Biochemist: The target is a bacterial UBP-type domain-containing protein.

Target sequence: MAIGCTHLDQVKDVRPSAQGCEDCLRTGDRWVHLRICMTCGHVGCCDSSPNRHATAHFHATTHPLVRSFEPGEDWWWCYADELAFEVPDAPKAPSHA

Starting minibinder sequence: SEHAFRQTMVPIMMEARRSIAEGERQGLSPKTIYTQAAGIIARRAGGANFSKRQRRLVKDFLREFRRLIEADDEKGAKRALIEFQKKIFR

This is the structural model for those sequences.
């Protein structure tokens, strides 16, 4: 159970949109770490990255939930509730290769 | 490194988050809940092998967080915790 998050009803069965930040790949820019939108599968770069595309995606779509898209990381972030959490029985976290 | 810092801090913050949730279920005051969360972070992060910059980041957060808790500034304490979580999770 995801403690404190009120937006899990917006999670869909998504596939990653890219194996990198899809927006950065189009422009030739770099990223530090990746997030995957759990509503639509958008893969965007984190806030430590120059472009912060994952946060920009939230502002453009209001899709509230991302998971880390980094290998070996299982946490979620909710932009709307502003909290991090884990989902004990969630499918294995997708990640870039 | 930044990756090592996050690897260390993620499980610590998840324990703090679980403590907060349990305190809410028990009906504990926000002051008690955040005091307990601050203790978890201080204890576990204090034993970690962080760089000087990373230790300062954690210490500055804890100083501000605890000051706000002691002042009964619930909104301020919540905001401070949110901003610290953003550095780790966003």
């Amino acid at each position: 159970m995801a403690i404190g998050c009120t937006h899990l009803d917006q999670v869909k069965d998504v596939r990653p949109s890219a194996q990198g930040c899809e927006d950065c790949l189009r422009t030739g820019d770099r990223w530090v770490h990746l997030r995957i939108c759990m509503t639509c599968g958008h893969v965007g770069c984190c806030d430590s990255s120059p472009n912060r595309h994952a946060t920009a995606h939230f502002h453009a779509t209001t899709h509230p939930l991302v998971r880390s898209f980094e290998p070996g990381e299982d946490w979620w972030w909710c932009y709307a509730d502003e909290l991090a959490f884990e989902v004990p029985d969630a499918p294995k976290a997708p990640s870039h290769a | 490194s930044e990756h090592a810092f996050r690897q260390t801090m993620v499980p610590i913050m998840m324990e703090a988050r679980r403590s907060i949730a349990e305190g809410e279920r028990q009906g504990l005051s926000p002051k008690t809940i955040y005091t307990q969360a601050a203790g978890i972070i201080a204890r576990r992060a204090g034993g970690a092998n962080f760089s000087k910059r990373q230790r300062r980041l954690v210490k500055d957060f804890l100083r501000e967080f605890r000051r706000l808790i002691e002042a009964d500034d619930e909104k301020g304490a919540k905001r401070a915790l949110i901003e610290f979580q953003k550095k780790i999770f966003r």

Structural biologist: All structures and outcomes here are computed predictions, untested by experiment.

Biochemist: How does binding shift, if at all, with R17H and R90Q together, that is, R17->H/R90->Q in the binder?

Structural biologist: It isn't predicted to shift, so the starting design remains the incumbent. Q90 trades arginine's salt bridge with target D47 for hydrogen bonds to target D47 and W77, keeping the backbone hydrogen bond and packing. Binder position 17 only grazes the target either way.

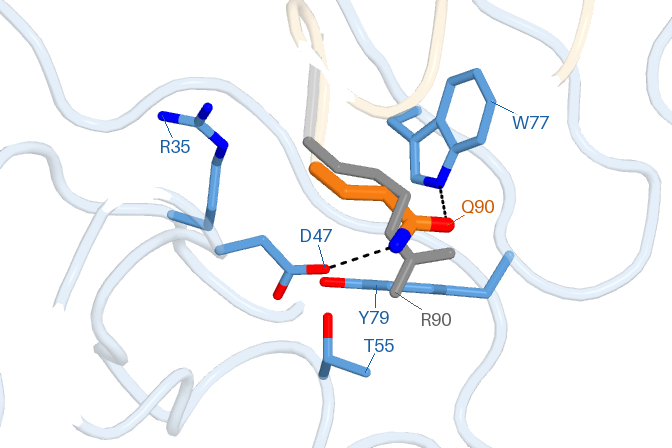
R90->Q near target D47, W77 and Y79, with the old side chain gray, the new one orange and target residues blue. Here and below, any dashes link polar atoms that lie close in one sampled model; some don't hold up in repeat predictions, and the text doesn't count them.

Biochemist: Gain, loss or no change from R17->H/R79->A?

Structural biologist: A predicted loss, so neither is kept. Alanine removes the salt bridge from R79, on binder helix 4, to target E82. Since R17->H was tolerated in the previous step, I suspect the missing charge pair.

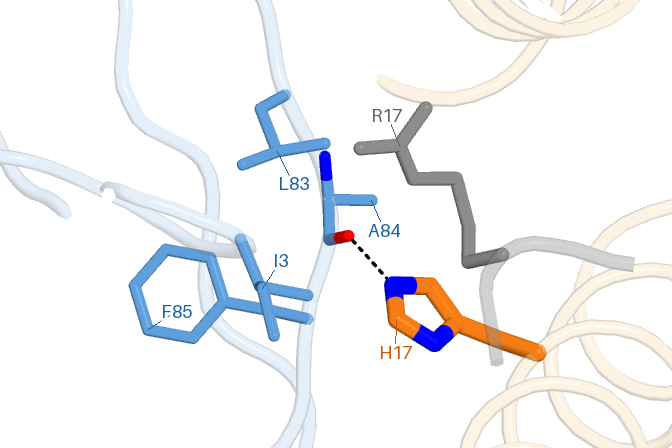
R17->H beside target I3, L83, A84 and F85.

Biochemist: Does R6->K/F89->E weaken or strengthen the grip?

Structural biologist: It greatly weakens the modelled grip, and we keep the incumbent. Binder R6 hydrogen-bonds to target H33 and pairs with target E73, while binder F89 lies against target W75, W77 and A84. The variant cannot be placed reliably, but a carboxylate probably suits that nonpolar patch poorly.

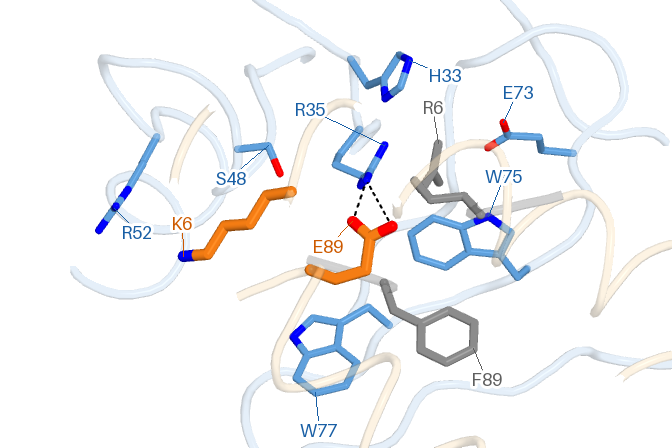
R6->K/F89->E among target H33, R35, E73, W75 and W77.

Biochemist: Estimate whether F89->M improves, impairs or maintains binding.

Structural biologist: It likely impairs it severely, and is dropped. No dependable bound arrangement emerges. Methionine is hydrophobic too, so I infer that the target's tryptophans also need a suitable shape, which a flexible chain may not supply.

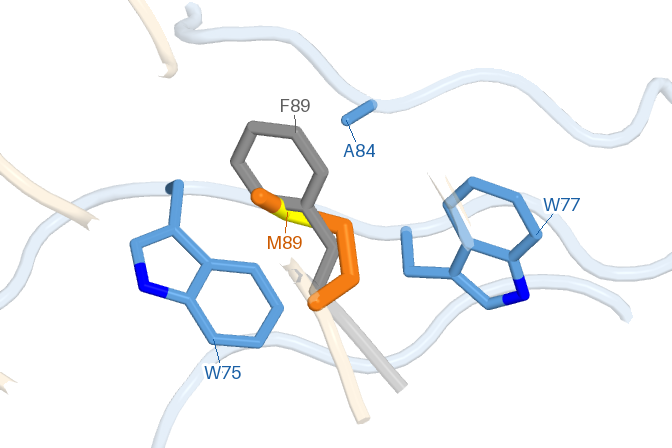
F89->M beside target W75, W77 and A84.

Biochemist: Which way, if any, does R90->L move binding?

Structural biologist: Upward, in the prediction, making this the incumbent. The binder's terminal residue loses its salt bridge to target D47 but keeps their backbone hydrogen bond and still rests on target D47, W77 and Y79. Leucine may suit those aromatic neighbours, though the contacts don't clearly explain the gain.

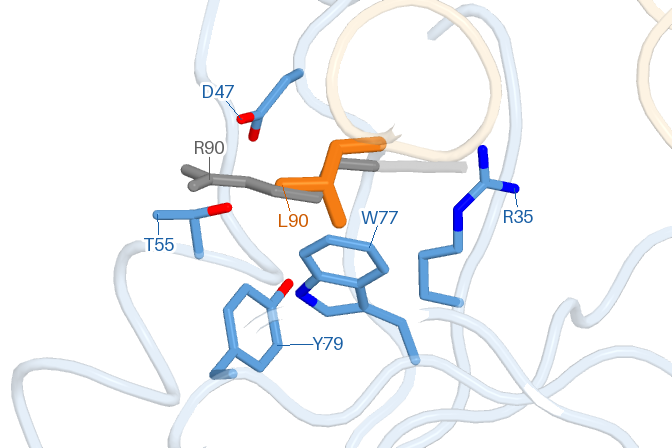
R90->L near target D47, W77 and Y79.

Biochemist: Is R17->H/L90->R a gain, a loss or neither?

Structural biologist: Neither, as computed, so the incumbent stays. H17 gives up arginine's hydrogen bond to the backbone of target A84, while R90 recovers the bridge to target D47. This variant differs from the earlier R17->H/R79->A design only in retaining R79, which supports a role for that arginine.

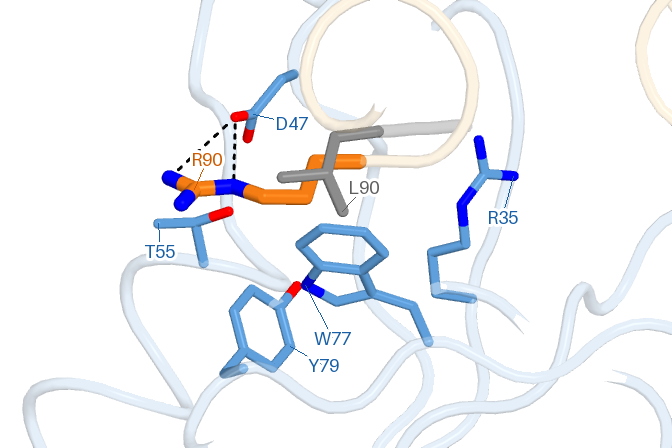
L90->R beside target D47, W77 and Y79.

Biochemist: Does R25->K/F89->Y loosen or tighten the hold?

Structural biologist: The predicted hold is essentially unchanged, and neither carries forward. Y89 covers target W75, W77 and A84 and preserves the backbone hydrogen bond to target R35, suggesting that another aromatic ring can serve. Binder position 25 loses only a glancing contact with target M1.

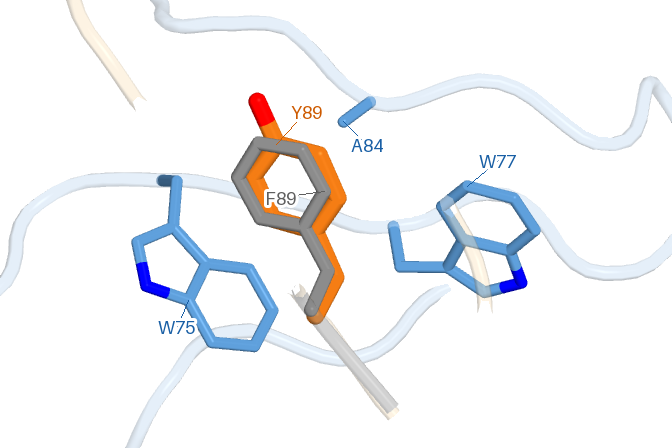
F89->Y against target W75, W77 and A84.

Biochemist: Should F89->E alone improve, impair or maintain binding?

Structural biologist: It is expected to impair it badly, so F89 stays. The binder again has no reliable placement, this time with its R6 intact. Replacing the ring with a charge is enough, plausibly because glutamate is costly to bury against target W75 and A84.

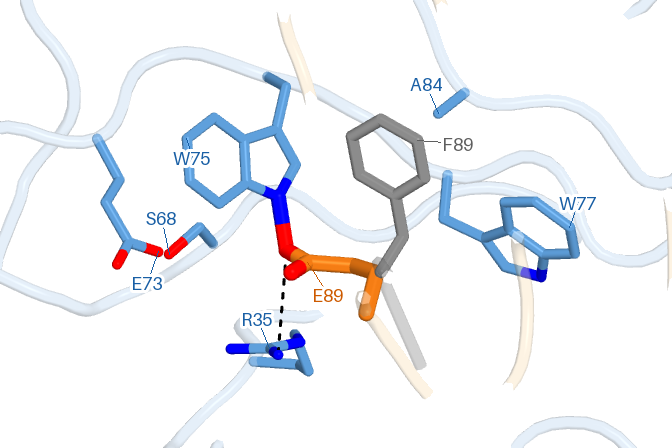
F89->E among target R35, W75, W77 and A84.

Biochemist: How does binding respond to M14->Y/R18->N?

Structural biologist: Predicted binding rises, and this becomes the incumbent. On binder helix 1, M14 lay against target A84, F85 and E86, whereas Y14 meets target I3. N18 loses arginine's salt bridge to target E86. The binder also repositions, bringing its H3 against target E70 and E73. I can't credit either substitution separately.

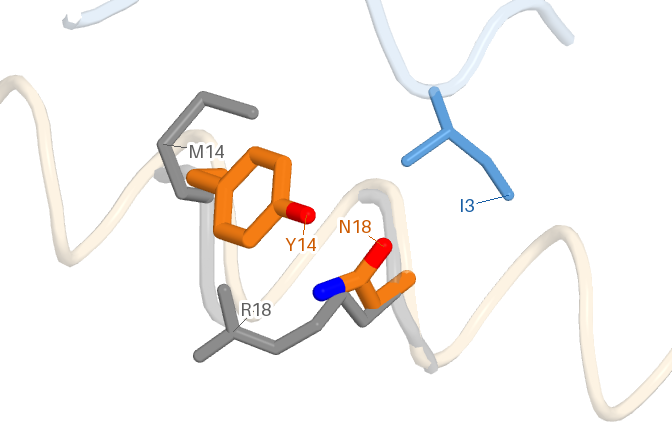
M14->Y/R18->N near target I3, with the old binder laid onto the new pose.

Biochemist: Gain, loss or no change from Y14->M/Q85->V?

Structural biologist: A large predicted loss, so the incumbent holds. M14 returns to target F85 and E86, and helix 1 loses contacts with target M1 and I3. On helix 4, V85 still touches target W77 but has no amide to hydrogen-bond to the backbone of target A84. Either change could contribute.

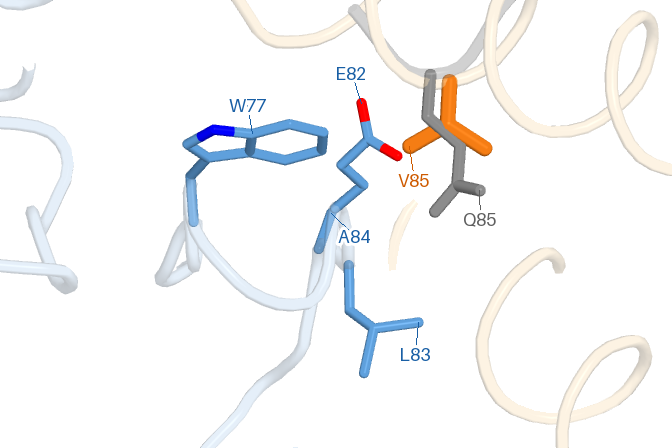
Q85->V beside target W77, E82, L83 and A84.

Biochemist: On this incumbent, does R17->H/L90->R weaken or strengthen the grip?

Structural biologist: It sharply weakens the computed grip and is discarded. In the shifted pose, binder R17 hydrogen-bonds to the backbones of target I3 and A84, while the shorter histidine only brushes target L83. Binder I20, K78 and L81 also lose target M1. R90 keeps leucine's contacts and adds its salt bridge, so I suspect position 17. A pair tolerated in one pose can be costly in another.

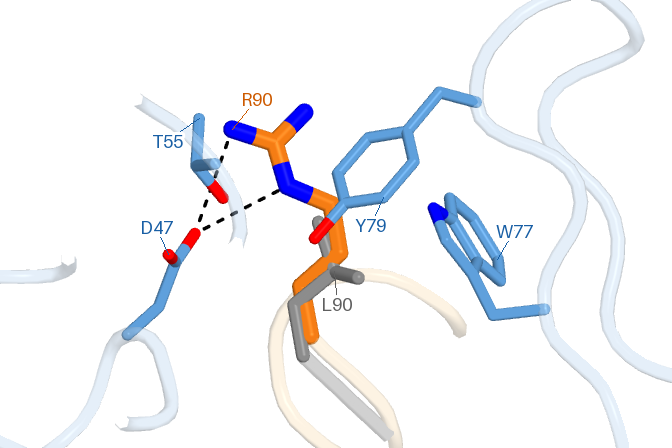
L90->R near target D47, T55, W77 and Y79.

Biochemist: What is your estimate for P11->K/Y14->M: improved, impaired or maintained binding?

Structural biologist: Likely improved, giving a new incumbent. Binder P11 scarcely reached target E86, but K11 lies against it and forms a salt bridge, while M14 settles on target F85 and E86. Removing proline may also steady helix 1, although the substitutions aren't separated. Because Y14->M appears here too, Q85->V looks the likelier cause of that earlier loss.

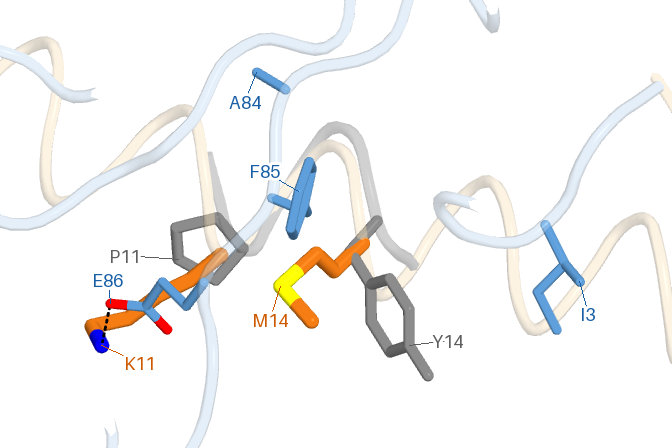
P11->K/Y14->M beside target I3, A84, F85 and E86.

Biochemist: Does binding shift with F89->I/L90->I?

Structural biologist: It shifts downward in the model, so neither is adopted. I89 still contacts target W75 and A84, but I90 no longer reaches target Y79. Isoleucine branches close to the backbone and may fit this aromatic surface less well at either position.

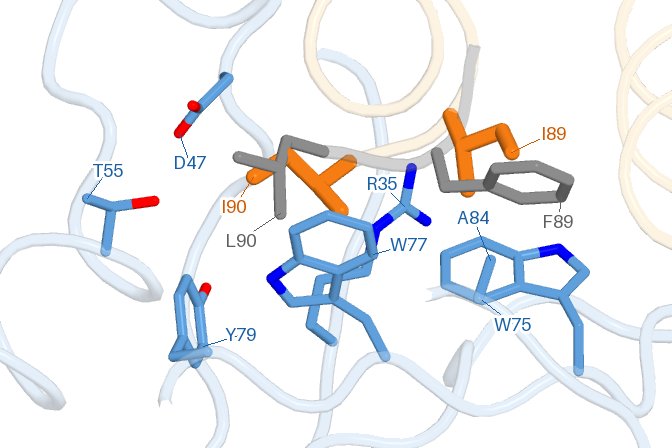
F89->I/L90->I among target D47, W75, W77, Y79 and A84.

Biochemist: Does Q7->Y/K78->W bring a gain, a loss or no change?

Structural biologist: A large computed loss, and the incumbent stands. Binder Q7 sits against target loop residues E73 and D74, hydrogen-bonding to the latter's backbone, whereas Y7 finds no lasting contact. W78 keeps target M1 and adds target I3, so the lost loop contacts are my stronger suspect.

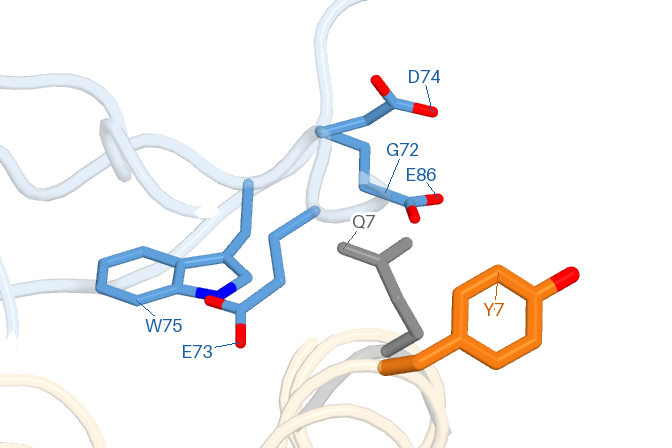
Q7->Y near target G72, E73, D74 and W75.

Biochemist: Is the grip weaker or stronger with Q7->Y/K11->Y?

Structural biologist: Far weaker, by prediction, so both are dropped. Y7 again leaves the target loop, and Y11 replaces the salt bridge to target E86 with a hydrogen bond. Both steps containing Q7->Y fare badly, suggesting that a bulky ring cannot replace that amide, though neither isolates it.

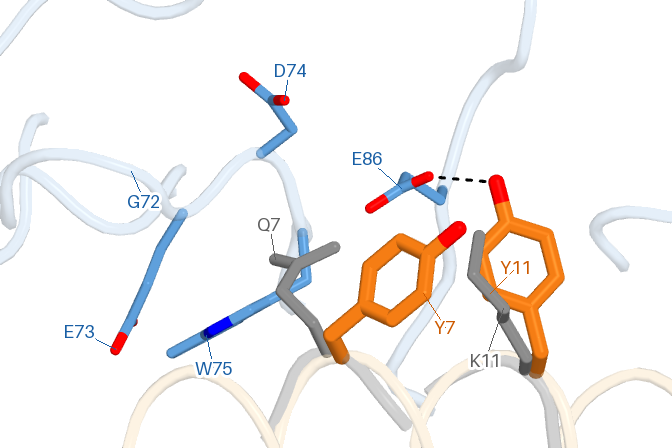
Q7->Y/K11->Y beside target E73, D74 and E86.

Biochemist: Would you expect K78->R to improve, impair or maintain binding?

Structural biologist: It likely maintains it, and K78 stays. Both long, positively charged side chains lie against target M1, so arginine appears to add nothing.

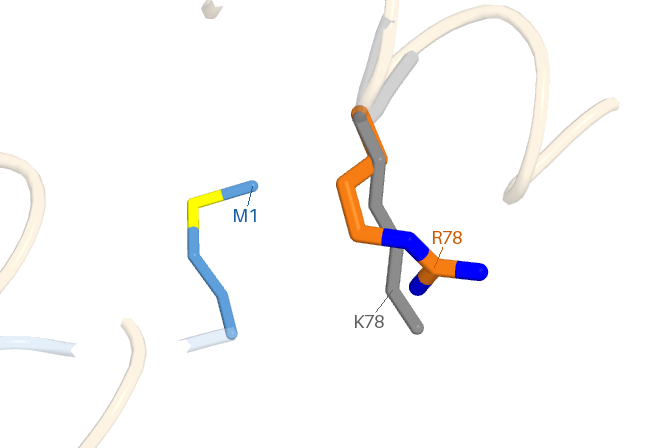
K78->R next to target M1.

Biochemist: How does binding move, if at all, with I82->V/L90->R?

Structural biologist: It isn't predicted to move, and the incumbent remains. The smaller V82 still meets target E82, and R90 restores the bridge to target D47. Any advantage of leucine over arginine therefore seems to depend on the rest of the design.

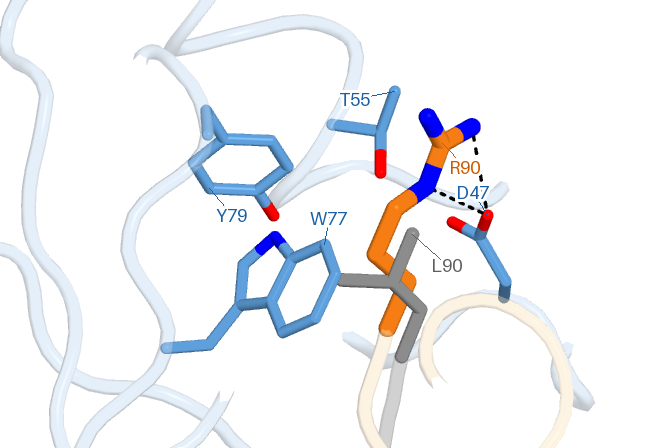
L90->R among target R35, D47, W77 and Y79.

Biochemist: Which design is best overall?

Structural biologist: The one carrying P11->K/R18->N/R90->L, which is predicted to bind far better than the start.

Final sequence: SEHAFRQTMVKIMMEARNSIAEGERQGLSPKTIYTQAAGIIARRAGGANFSKRQRRLVKDFLREFRRLIEADDEKGAKRALIEFQKKIFL

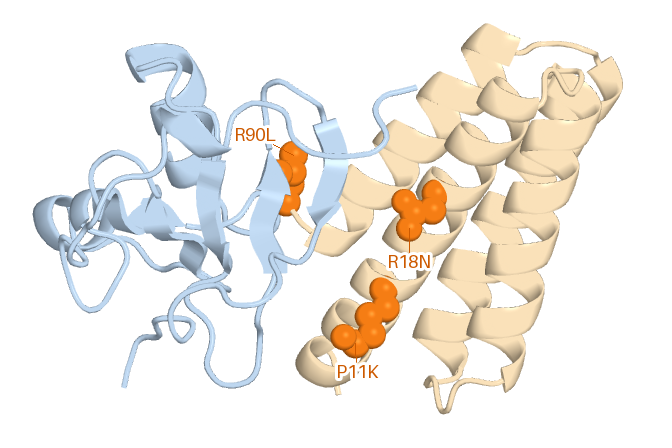
The final complex, with the target pale blue, the binder pale orange and side chains that differ from the start as orange spheres.

Biochemist: What does this target want from a binder?

Structural biologist: The predictions favor an interface carried by helices 1 and 4 and the terminal residue. Binder position 89 does best with phenylalanine or tyrosine against target W75 and A84. Leucine at 90 suits target W77 and Y79, though that position is more forgiving.

They also favor polar side chains that reach the target's backbone: binder Q7 to target D74, binder R17 to target I3 and A84, and binder Q85 to target A84. Positive charges meet the acidic surface, with binder R6 at target E73, binder K11 at target E86, and binder R79 and K86 at target E82. Binder V10 and M14 supply nonpolar packing around target F85, while conservative changes at 78 and 82 appear tolerated.

The clearest things to avoid are glutamate and methionine at binder position 89. Paired substitutions also argue against tyrosine at 7, valine at 85, alanine at 79, isoleucines at 89 and 90 together, and histidine at 17 in the final pose.